Fitting a Small Helical Binder to a KaiC-like Protein

The binder covers a patch of target surface where greasy and polar ground sit side by side. Isoleucines, leucines and a tyrosine offer flat, water-shy contact, while lysines, serines, asparagines and exposed backbone around them ask for hydrogen bonds or opposite charge. The target is a KaiC-like domain-containing protein from an unclassified member of the Thermoplasmata, and the sequence shown may be only one domain of it. The binder is a 71-residue minibinder made of three helices.

Structures and effects on binding alike are computed here; nothing has been measured at the bench.

Target sequence: MTSAEDLFYYQSTLILMPSIEYNNVITQLPKKLSEKKICYVTLNKTKASLIDLFNKAEINTENIVFIDAITKSISQVENTKNCYLVSSPQALTELSIVITEVLQQKFDYLIFDLLTTLMIYQREEEPVIRFISNIVNKIKTSDCKGIFYILNIKKHEALIEESFMVMDKILDSKYITLQEVTQ

Starting binder sequence: SDEEEDDESDEEKMEIIRALAKEVAEVINDTDDSDEVKKVINKLIDEGMKLNIHVDDVQDALLKAVEELSN

Modelled complex:
């Protein structure tokens, strides 16, 4: 079985997946990072939903701090100790500032869930690629490893290629979801 | 309220959201205005909330619609 340290040896990793695998990846990958301190950036699912999903999958959430860019779309809420809110997935400057501030707390991993949502909101690839490059640089200076989710959507082929060029490694999601624990 | 409406209307409500998500995906594909994109996605989320469909399911429907349109 491949350990998390073997899979995520490099500073930044792009996880490429078909949409049908997305819900499996978001639980299976954090299971491999058990007891690690995680900064979880979520643009697609609310923090509340992820907590429920992780608890049902027996993933310990005590070491996860969330940056949630979707909950403000549906409610008026404020930051908590373990959850920092961003106004929308479109707010790249706000998101970058919040990521920078939260990373000062020191984390083993940053998980970015999901680059596809950025592209949908931004419509243009160039601002998204500049944002990704900036985040990868912040991860480098924070002694933290970055894991970025992206859907394999044909129309976003240029985003996928350019994201890979700024990252150290690309993994197909099959290396996350097809390795079943038999113990 | 009616028992029949509650049971079948959940799946019917989800089908309404899937249809709206397809319309939104087409608007996103055709516009060059990111403010319009935010507006149409927020409208879709609002429609989901009116139908008691969780935002996660609305987002899933939108992602699937965007993927299908790109095929």
């Amino acid at each position: 079985m491949t350990s998390a340290e073997d899979l995520f040896y490099y500073q930044s990793t792009l996880i490429l997946m078909p949409s049908i695998e997305y819900n499996n990846v978001i639980t299976q990958l954090p299971k491999k990072l058990s007891e690690k301190k995680i900064c979880y950036v979520t643009l697609n699912k609310t923090k509340a939903s992820l907590i429920d999903l992780f608890n049902k999958a027996e993933i310990n959430t005590e070491n996860i701090v969330f940056i949630d860019a979707i909950t403000k779309s549906i409610s008026q809420v404020e930051n908590t100790k373990n959850c920092y809110l961003v106004s929308s997935p479109q707010a790249l400057t706000e998101l970058s500032i919040v990521i920078t501030e939260v990373l000062q707390q020191k984390f083993d991993y940053l998980i970015f869930d999901l680059l596809t949502t950025l592209m949908i909101y931004q419509r243009e690839e160039e601002p998204v690629i500049r944002f990704i490059s900036n985040i990868v640089n912040k991860i480098k200076t924070s002694d933290c490893k970055g894991i970025f989710y992206i859907l394999n959507i044909k129309k976003h082929e240029a985003l996928i290629e350019e994201s890979f060029m700024v990252m150290d490694k690309i993994l197909d999601s099959k290396y996350i979801t097809l390795q079943e624990v038999t113990q | 309220s009616d028992e029949e409406e509650d049971d079948e209307s959940d799946e019917e409500k989800m089908e309404i959201i899937r249809a709206l998500a397809k319309e939104v995906a087409e608007v996103i594909n055709d516009t060059d205005d990111s403010d319009e994109v935010k507006k149409v996605i927020n409208k879709l989320i609002d429609e989901g909330m009116k139908l008691n469909i969780h935002v996660d399911d609305v987002q899933d429907a939108l992602l699937k619609a965007v993927e299908e349109l790109s095929n």

In the starting model, binder helix 3 does much of the work. Its Leu63 packs against target Leu114 and Leu151, its Val55 against target Ile74, and its Asp60 forms a salt bridge with target Lys45. Helix 2 lays Val37 and Ile41 on target Tyr121. Each step below changes the incumbent, the best design so far, and is compared with it. All mutations are in the binder.

Problem: Leu63, in the middle of helix 3, touches target Leu114 and Leu151. Can L63F fill that greasy spot with an aromatic ring?

Solution: Computed binding goes down sharply, and the starting design remains the incumbent. The model no longer gives a trustworthy placement, so new contacts can't be read. Phenylalanine is bulkier than leucine, and the likely reason is a lack of room.

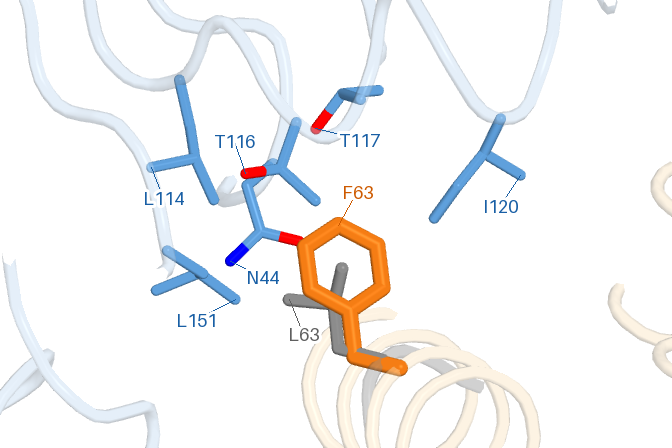
Close-up of L63F with target residues Asn44, Leu114, Thr116, Thr117, Ile120 and Leu151; the old side chain is gray, the new one orange and the target's residues blue. The close-ups each come from a single predicted structure, whose polar contacts are dashed; only those that persist from model to model count as bonds in the text.

Problem: Ile41 on helix 2 packs on target Tyr121, and Val55 on helix 3 packs on target Ile74. What happens when both shrink or turn polar, as I41N/V55A?

Solution: The incumbent stays, because computed binding goes down by a large margin. No reliable docked position emerges. Losing greasy surface at two contact points probably hurts, though the pair can't be split into separate effects.

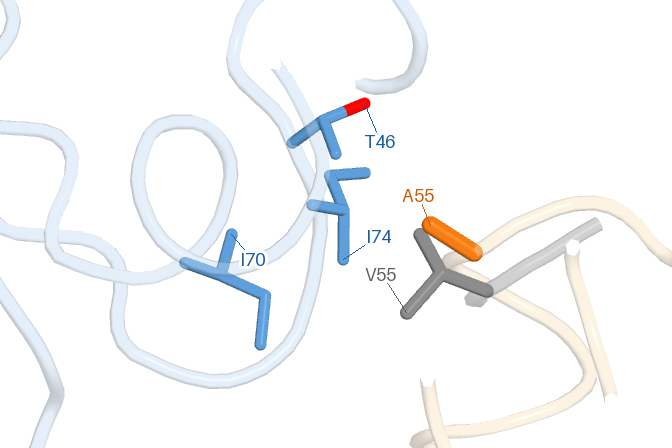
Close-up of V55A with target residues Thr46, Ile70 and Ile74.

Problem: Ile45 on helix 2 only grazes target Ile70, Ser73, Ile74 and Tyr121, while the Gln59 side chain on helix 3 hydrogen-bonds to the backbone of target Leu43. Can the polarity be swapped, with I45N/Q59L?

Solution: Again computed binding goes down steeply, and the mutations are dropped. The predicted pose is too uncertain to show what replaces the old contacts. Leucine can't make glutamine's side-chain hydrogen bond, which may contribute, but the share of each mutation is unknown.

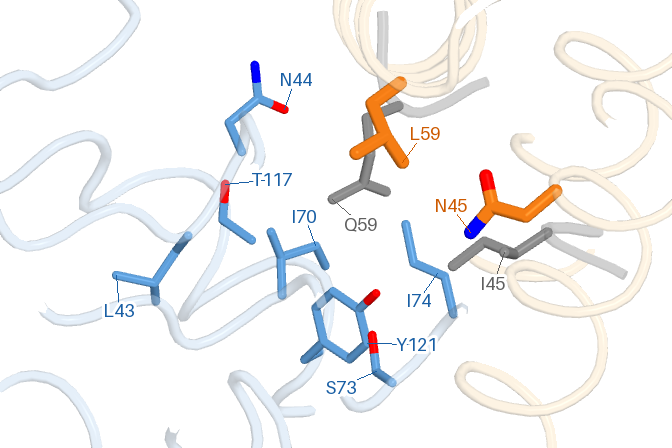
Close-up of Q59L and I45N with target residues Leu43, Asn44, Ile70, Ser73, Ile74, Thr117 and Tyr121.

Problem: Ser70, near the end of helix 3, packs on target Lys155. Would S70E, with a longer, negative side chain, make more of this lysine-bearing loop?

Solution: Computed binding holds level, so the incumbent stays. Glu70 does reach further, touching target Ile153, Lys154 and Lys155 and hydrogen-bonding to the backbone of both lysines. Meanwhile binder Leu63 trades target Leu114 for Ile120. Why the added contacts bring no gain isn't clear from the model.

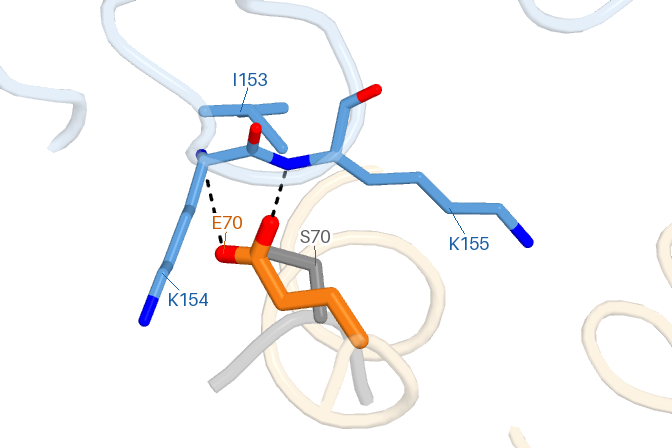
Close-up of S70E with target residues Ile153, Lys154 and Lys155.

Problem: Val37 on helix 2 rests on target Tyr121. Does V37M, longer and more flexible, cover more?

Solution: Computed binding goes down, and valine is kept. Met37 leaves Tyr121 for target Arg123, and Leu63 loses both target leucines, picking up Ile120 instead. A longer side chain may shift how helix 2 sits, at the expense of greasy contact elsewhere.

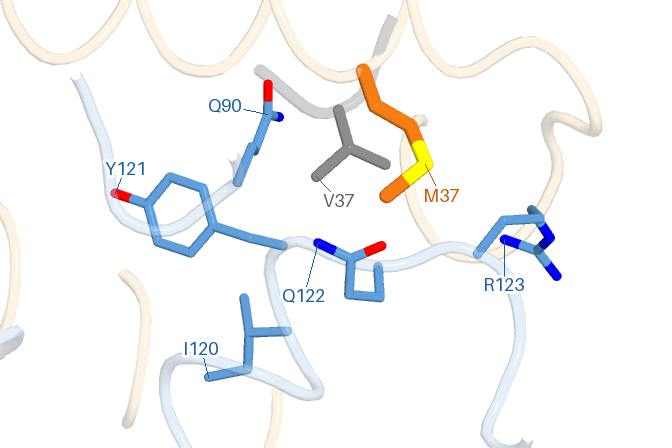
Close-up of V37M with target residues Gln90, Ile120, Tyr121, Gln122 and Arg123.

Problem: Val27 on helix 1 has no steady target contact, while Gln59 hydrogen-bonds to the backbone of target Leu43. What does V27L/Q59H do?

Solution: Computed binding goes up, and this pair becomes the new incumbent. His59 now hydrogen-bonds to the backbone of target Asn44 and packs on Asn44 and Ile70; Leu27 still touches nothing on the target. A side chain that is both polar and flat plausibly suits this mixed spot, but the credit can't be divided between the two mutations.

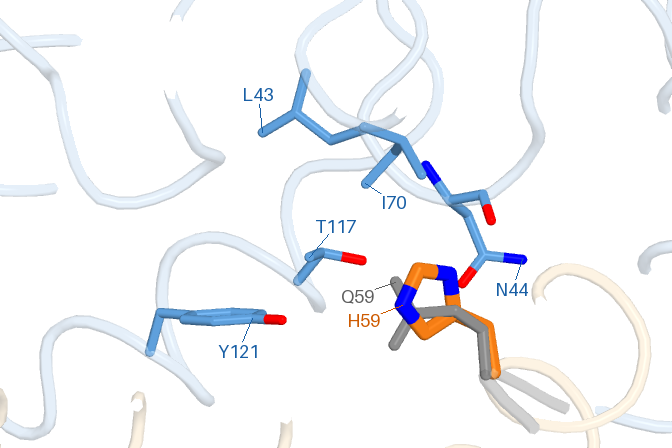
Close-up of Q59H with target residues Leu43, Asn44, Ile70, Thr117 and Tyr121.

Problem: Ile41 packs on target Tyr121, His59 works on Asn44 and Ile70, and Asp60 pairs with target Lys45 while hydrogen-bonding to Asn23 and Asn44. Can I41Y/H59F/D60T replace all three?

Solution: It can't in the model: computed binding goes down heavily, and the incumbent is unchanged. No dependable pose remains to inspect. Threonine has no charge to pair with Lys45, a probable cost, but three simultaneous mutations hide which matters most.

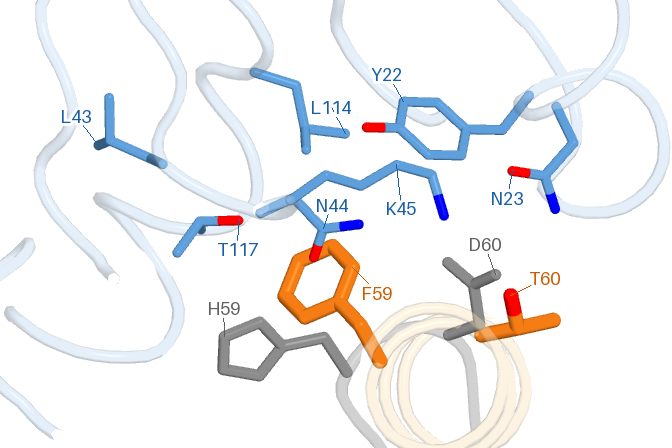
H59F and D60T laid onto the earlier design's pose, with target residues Tyr22, Asn23, Leu43, Asn44, Lys45, Leu114 and Thr117.

Problem: In the incumbent, Leu63 packs on target Leu151. Would L63W, larger still than phenylalanine, bring useful extra surface?

Solution: Computed binding goes down a long way, so leucine stays. Trp63 gains plenty, packing on target Ser19, Ile120 and Leu151 and hydrogen-bonding to Asn44. But neighboring Asp60 loses its salt bridge with Lys45 and its bonds to Asn23 and Asn44. The bulky ring probably crowds out that polar cluster.

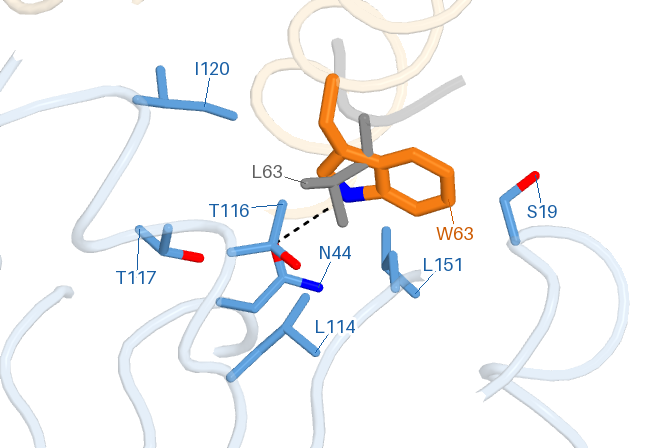
Close-up of L63W with target residues Ser19, Asn44, Leu114, Thr116, Thr117, Ile120 and Leu151.

Problem: Thr31 uses its backbone to hydrogen-bond to target Arg123, Lys64 lies close to target Ser19, and Glu67 hydrogen-bonds to Ser19 while packing on it and Ile153. How does T31Q/K64N/E67H fare?

Solution: Computed binding goes down, and all three are set aside. Gln31 keeps the backbone bond, and Asn64 gains one to Ser19. His67 still packs on Ser19 and Ile153 but exchanges its Ser19 hydrogen bonds for one to target Asn152. That exchange may be costly, though the trio doesn't isolate it.

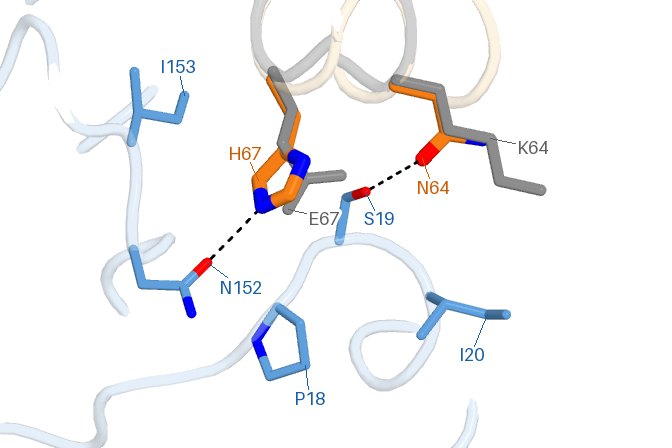
Close-up of E67H and K64N with target residues Pro18, Ser19, Ile20, Asn152 and Ile153.

Problem: His59 hydrogen-bonds to the backbone of target Asn44 and packs on Asn44 and Ile70. Is the ring needed, or will the smaller H59N do?

Solution: Computed binding goes up, and H59N, tested alone, gives the new incumbent. Asn59 keeps the bond to the Asn44 backbone without the ring's packing, and Leu63 regains target Leu114. A compact polar side chain seems to be enough here, perhaps leaving its neighbors more room.

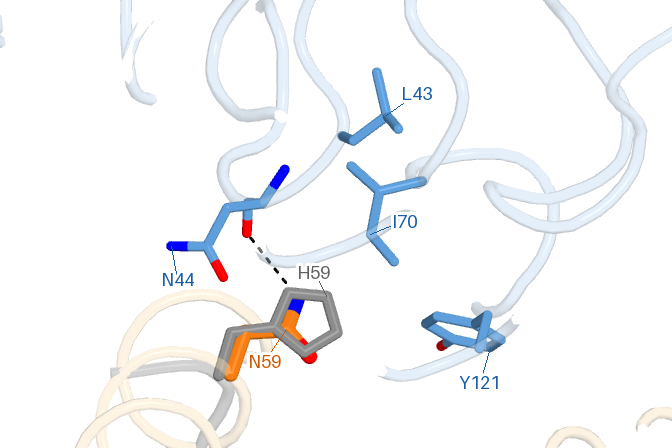
Close-up of H59N with target residues Leu43, Asn44, Ile70 and Tyr121.

Problem: Leu20 on helix 1 has no steady target contact, and Leu62 on helix 3 only skims target Ile120. Can both turn polar, as L20R/L62H?

Solution: Computed binding goes down, so the incumbent holds. Arg20 finds no target partner and His62 still just skims Ile120. The Ser34 side chain loses its hydrogen bond to the backbone of target Arg123, but the contacts offer no firm explanation.

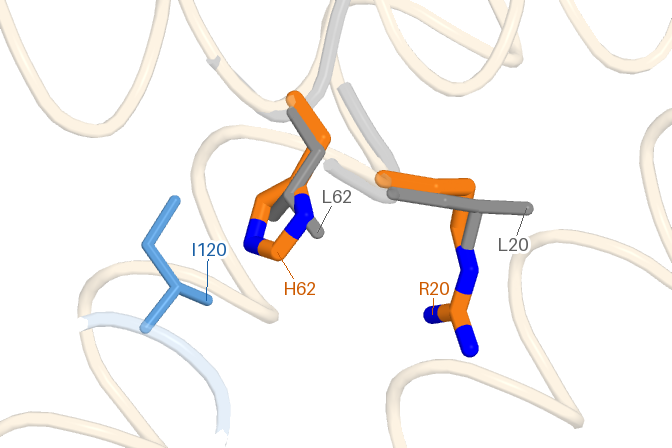
Close-up of L62H and L20R with target residue Ile120.

Problem: L20R returns with a different partner, as A19G/L20R. Neither Ala19 nor Leu20 steadily touches the target. Does the pairing matter?

Solution: Computed binding barely moves, and the incumbent stays. Both new residues remain off the target. The same Ser34 bond disappears, while Asn29 gains packing on target Lys155. Sites this far from the surface probably have little direct say in binding.

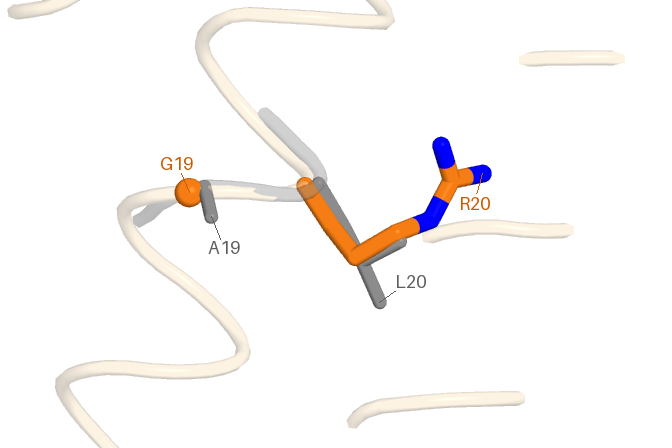
Close-up of A19G and L20R, with no target residue close enough to be drawn.

Problem: Asp35 on helix 2 only brushes target Gln90, and Ile41 packs on Tyr121. Is D35E/I41M, a gentle pair of swaps, tolerated?

Solution: Not fully: computed binding goes down, and neither mutation is kept. Met41 still packs on Tyr121, while Glu35 has no steady contact. Asn71 loses its bond to the backbone of target Asn152, and Ser34 its bond to Arg123. Methionine's flexibility may make it a poorer match than isoleucine, but the mutations came together.

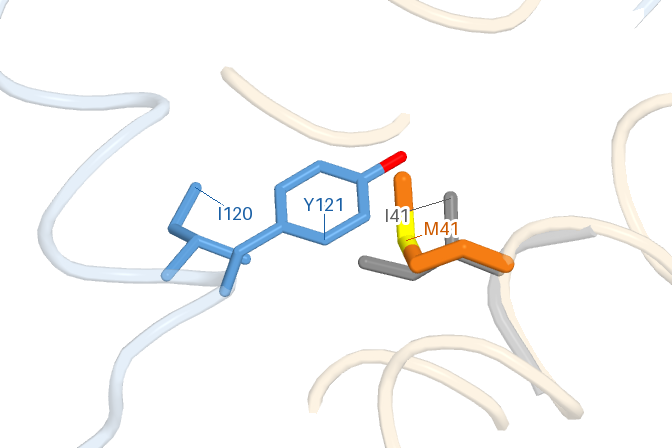
Close-up of I41M with target residues Ile120 and Tyr121.

Problem: Asp35 brushes Gln90, Asn42 touches nothing steadily, and Asp56 packs on target Lys45 and hydrogen-bonds to Ser49 and the Thr46 backbone. What does D35K/N42D/D56S change?

Solution: Computed binding goes up, and the triple mutant takes over as incumbent. Ser56 preserves every listed contact of Asp56, so a small hydroxyl side chain appears sufficient. Lys35 and Asp42 have no steady target contact. Nearby, Lys38 gains Tyr121, His54 gains Thr46 and Val55 gains Ile70. Which mutation drives the rise is unresolved.

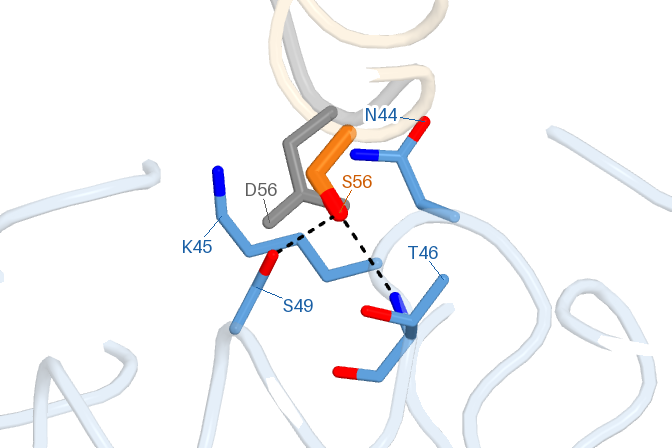
Close-up of D56S with target residues Asn44, Lys45, Thr46 and Ser49.

Problem: Ile45 grazes target Ser73 and Ile74, Ser56 works on Lys45, Thr46 and Ser49, and Ser70 hydrogen-bonds to the backbone of Lys154 and Lys155. Can they become I45R/S56R/S70Q?

Solution: Computed binding goes down drastically, and the incumbent survives. The modelled placement is too unsure to interpret. Arg56 would put a large positive charge near target Lys45, a likely source of repulsion, although the other two mutations may contribute.

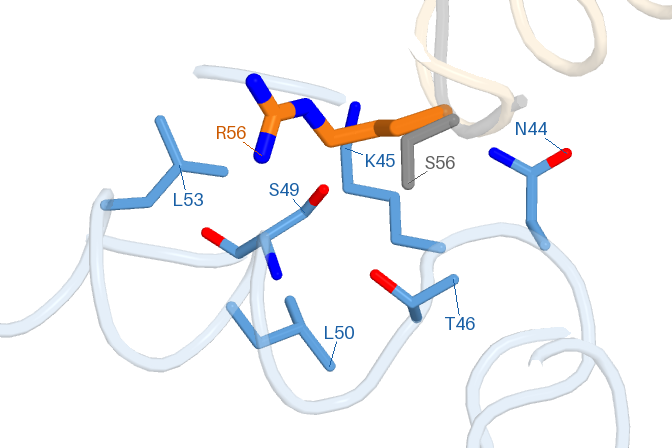
S56R laid onto the earlier design's pose, with target residues Asn44, Lys45, Thr46, Ser49, Leu50 and Leu53.

The best design overall is therefore the one carrying V27L, D35K, N42D, D56S and H59N, the last leaving asparagine where the start had glutamine. Its computed binding is far above the start's, and its predicted interface is confident.

Final binder sequence: SDEEEDDESDEEKMEIIRALAKEVAELINDTDDSKEVKKVIDKLIDEGMKLNIHVSDVNDALLKAVEELSN

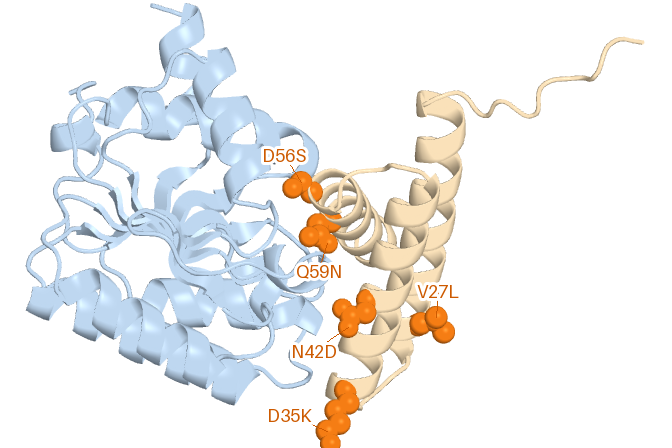
The whole final complex, with the target pale blue, the binder pale orange and the side chains that differ from the start as orange spheres.

What does this target want from a binder? The predictions favor a compact greasy side chain at position 63, against target Leu114 and Leu151: leucine beats both aromatics tried alone. Valine at 37 beats methionine on Tyr121. Isoleucine at 41 and valine at 55 also look worth keeping, though their replacements were tested only in combinations.

Around target Asn44 and Lys45, the predictions favor small polar groups and negative charge. Asparagine at 59 is the best supported, having beaten histidine alone. Serine at 56 and aspartate at 60 fit the contacts, with less certainty about their individual effects. Glutamate at 67 suits Ser19, again with that doubt, while position 70 accepts serine or glutamate about equally.

The predictions advise against large rings at 63, and give reason for caution about positive charge at 56 or greasy side chains at 59. They also show that more contacts don't guarantee better computed binding: a new side chain has to leave its neighbors' contacts intact.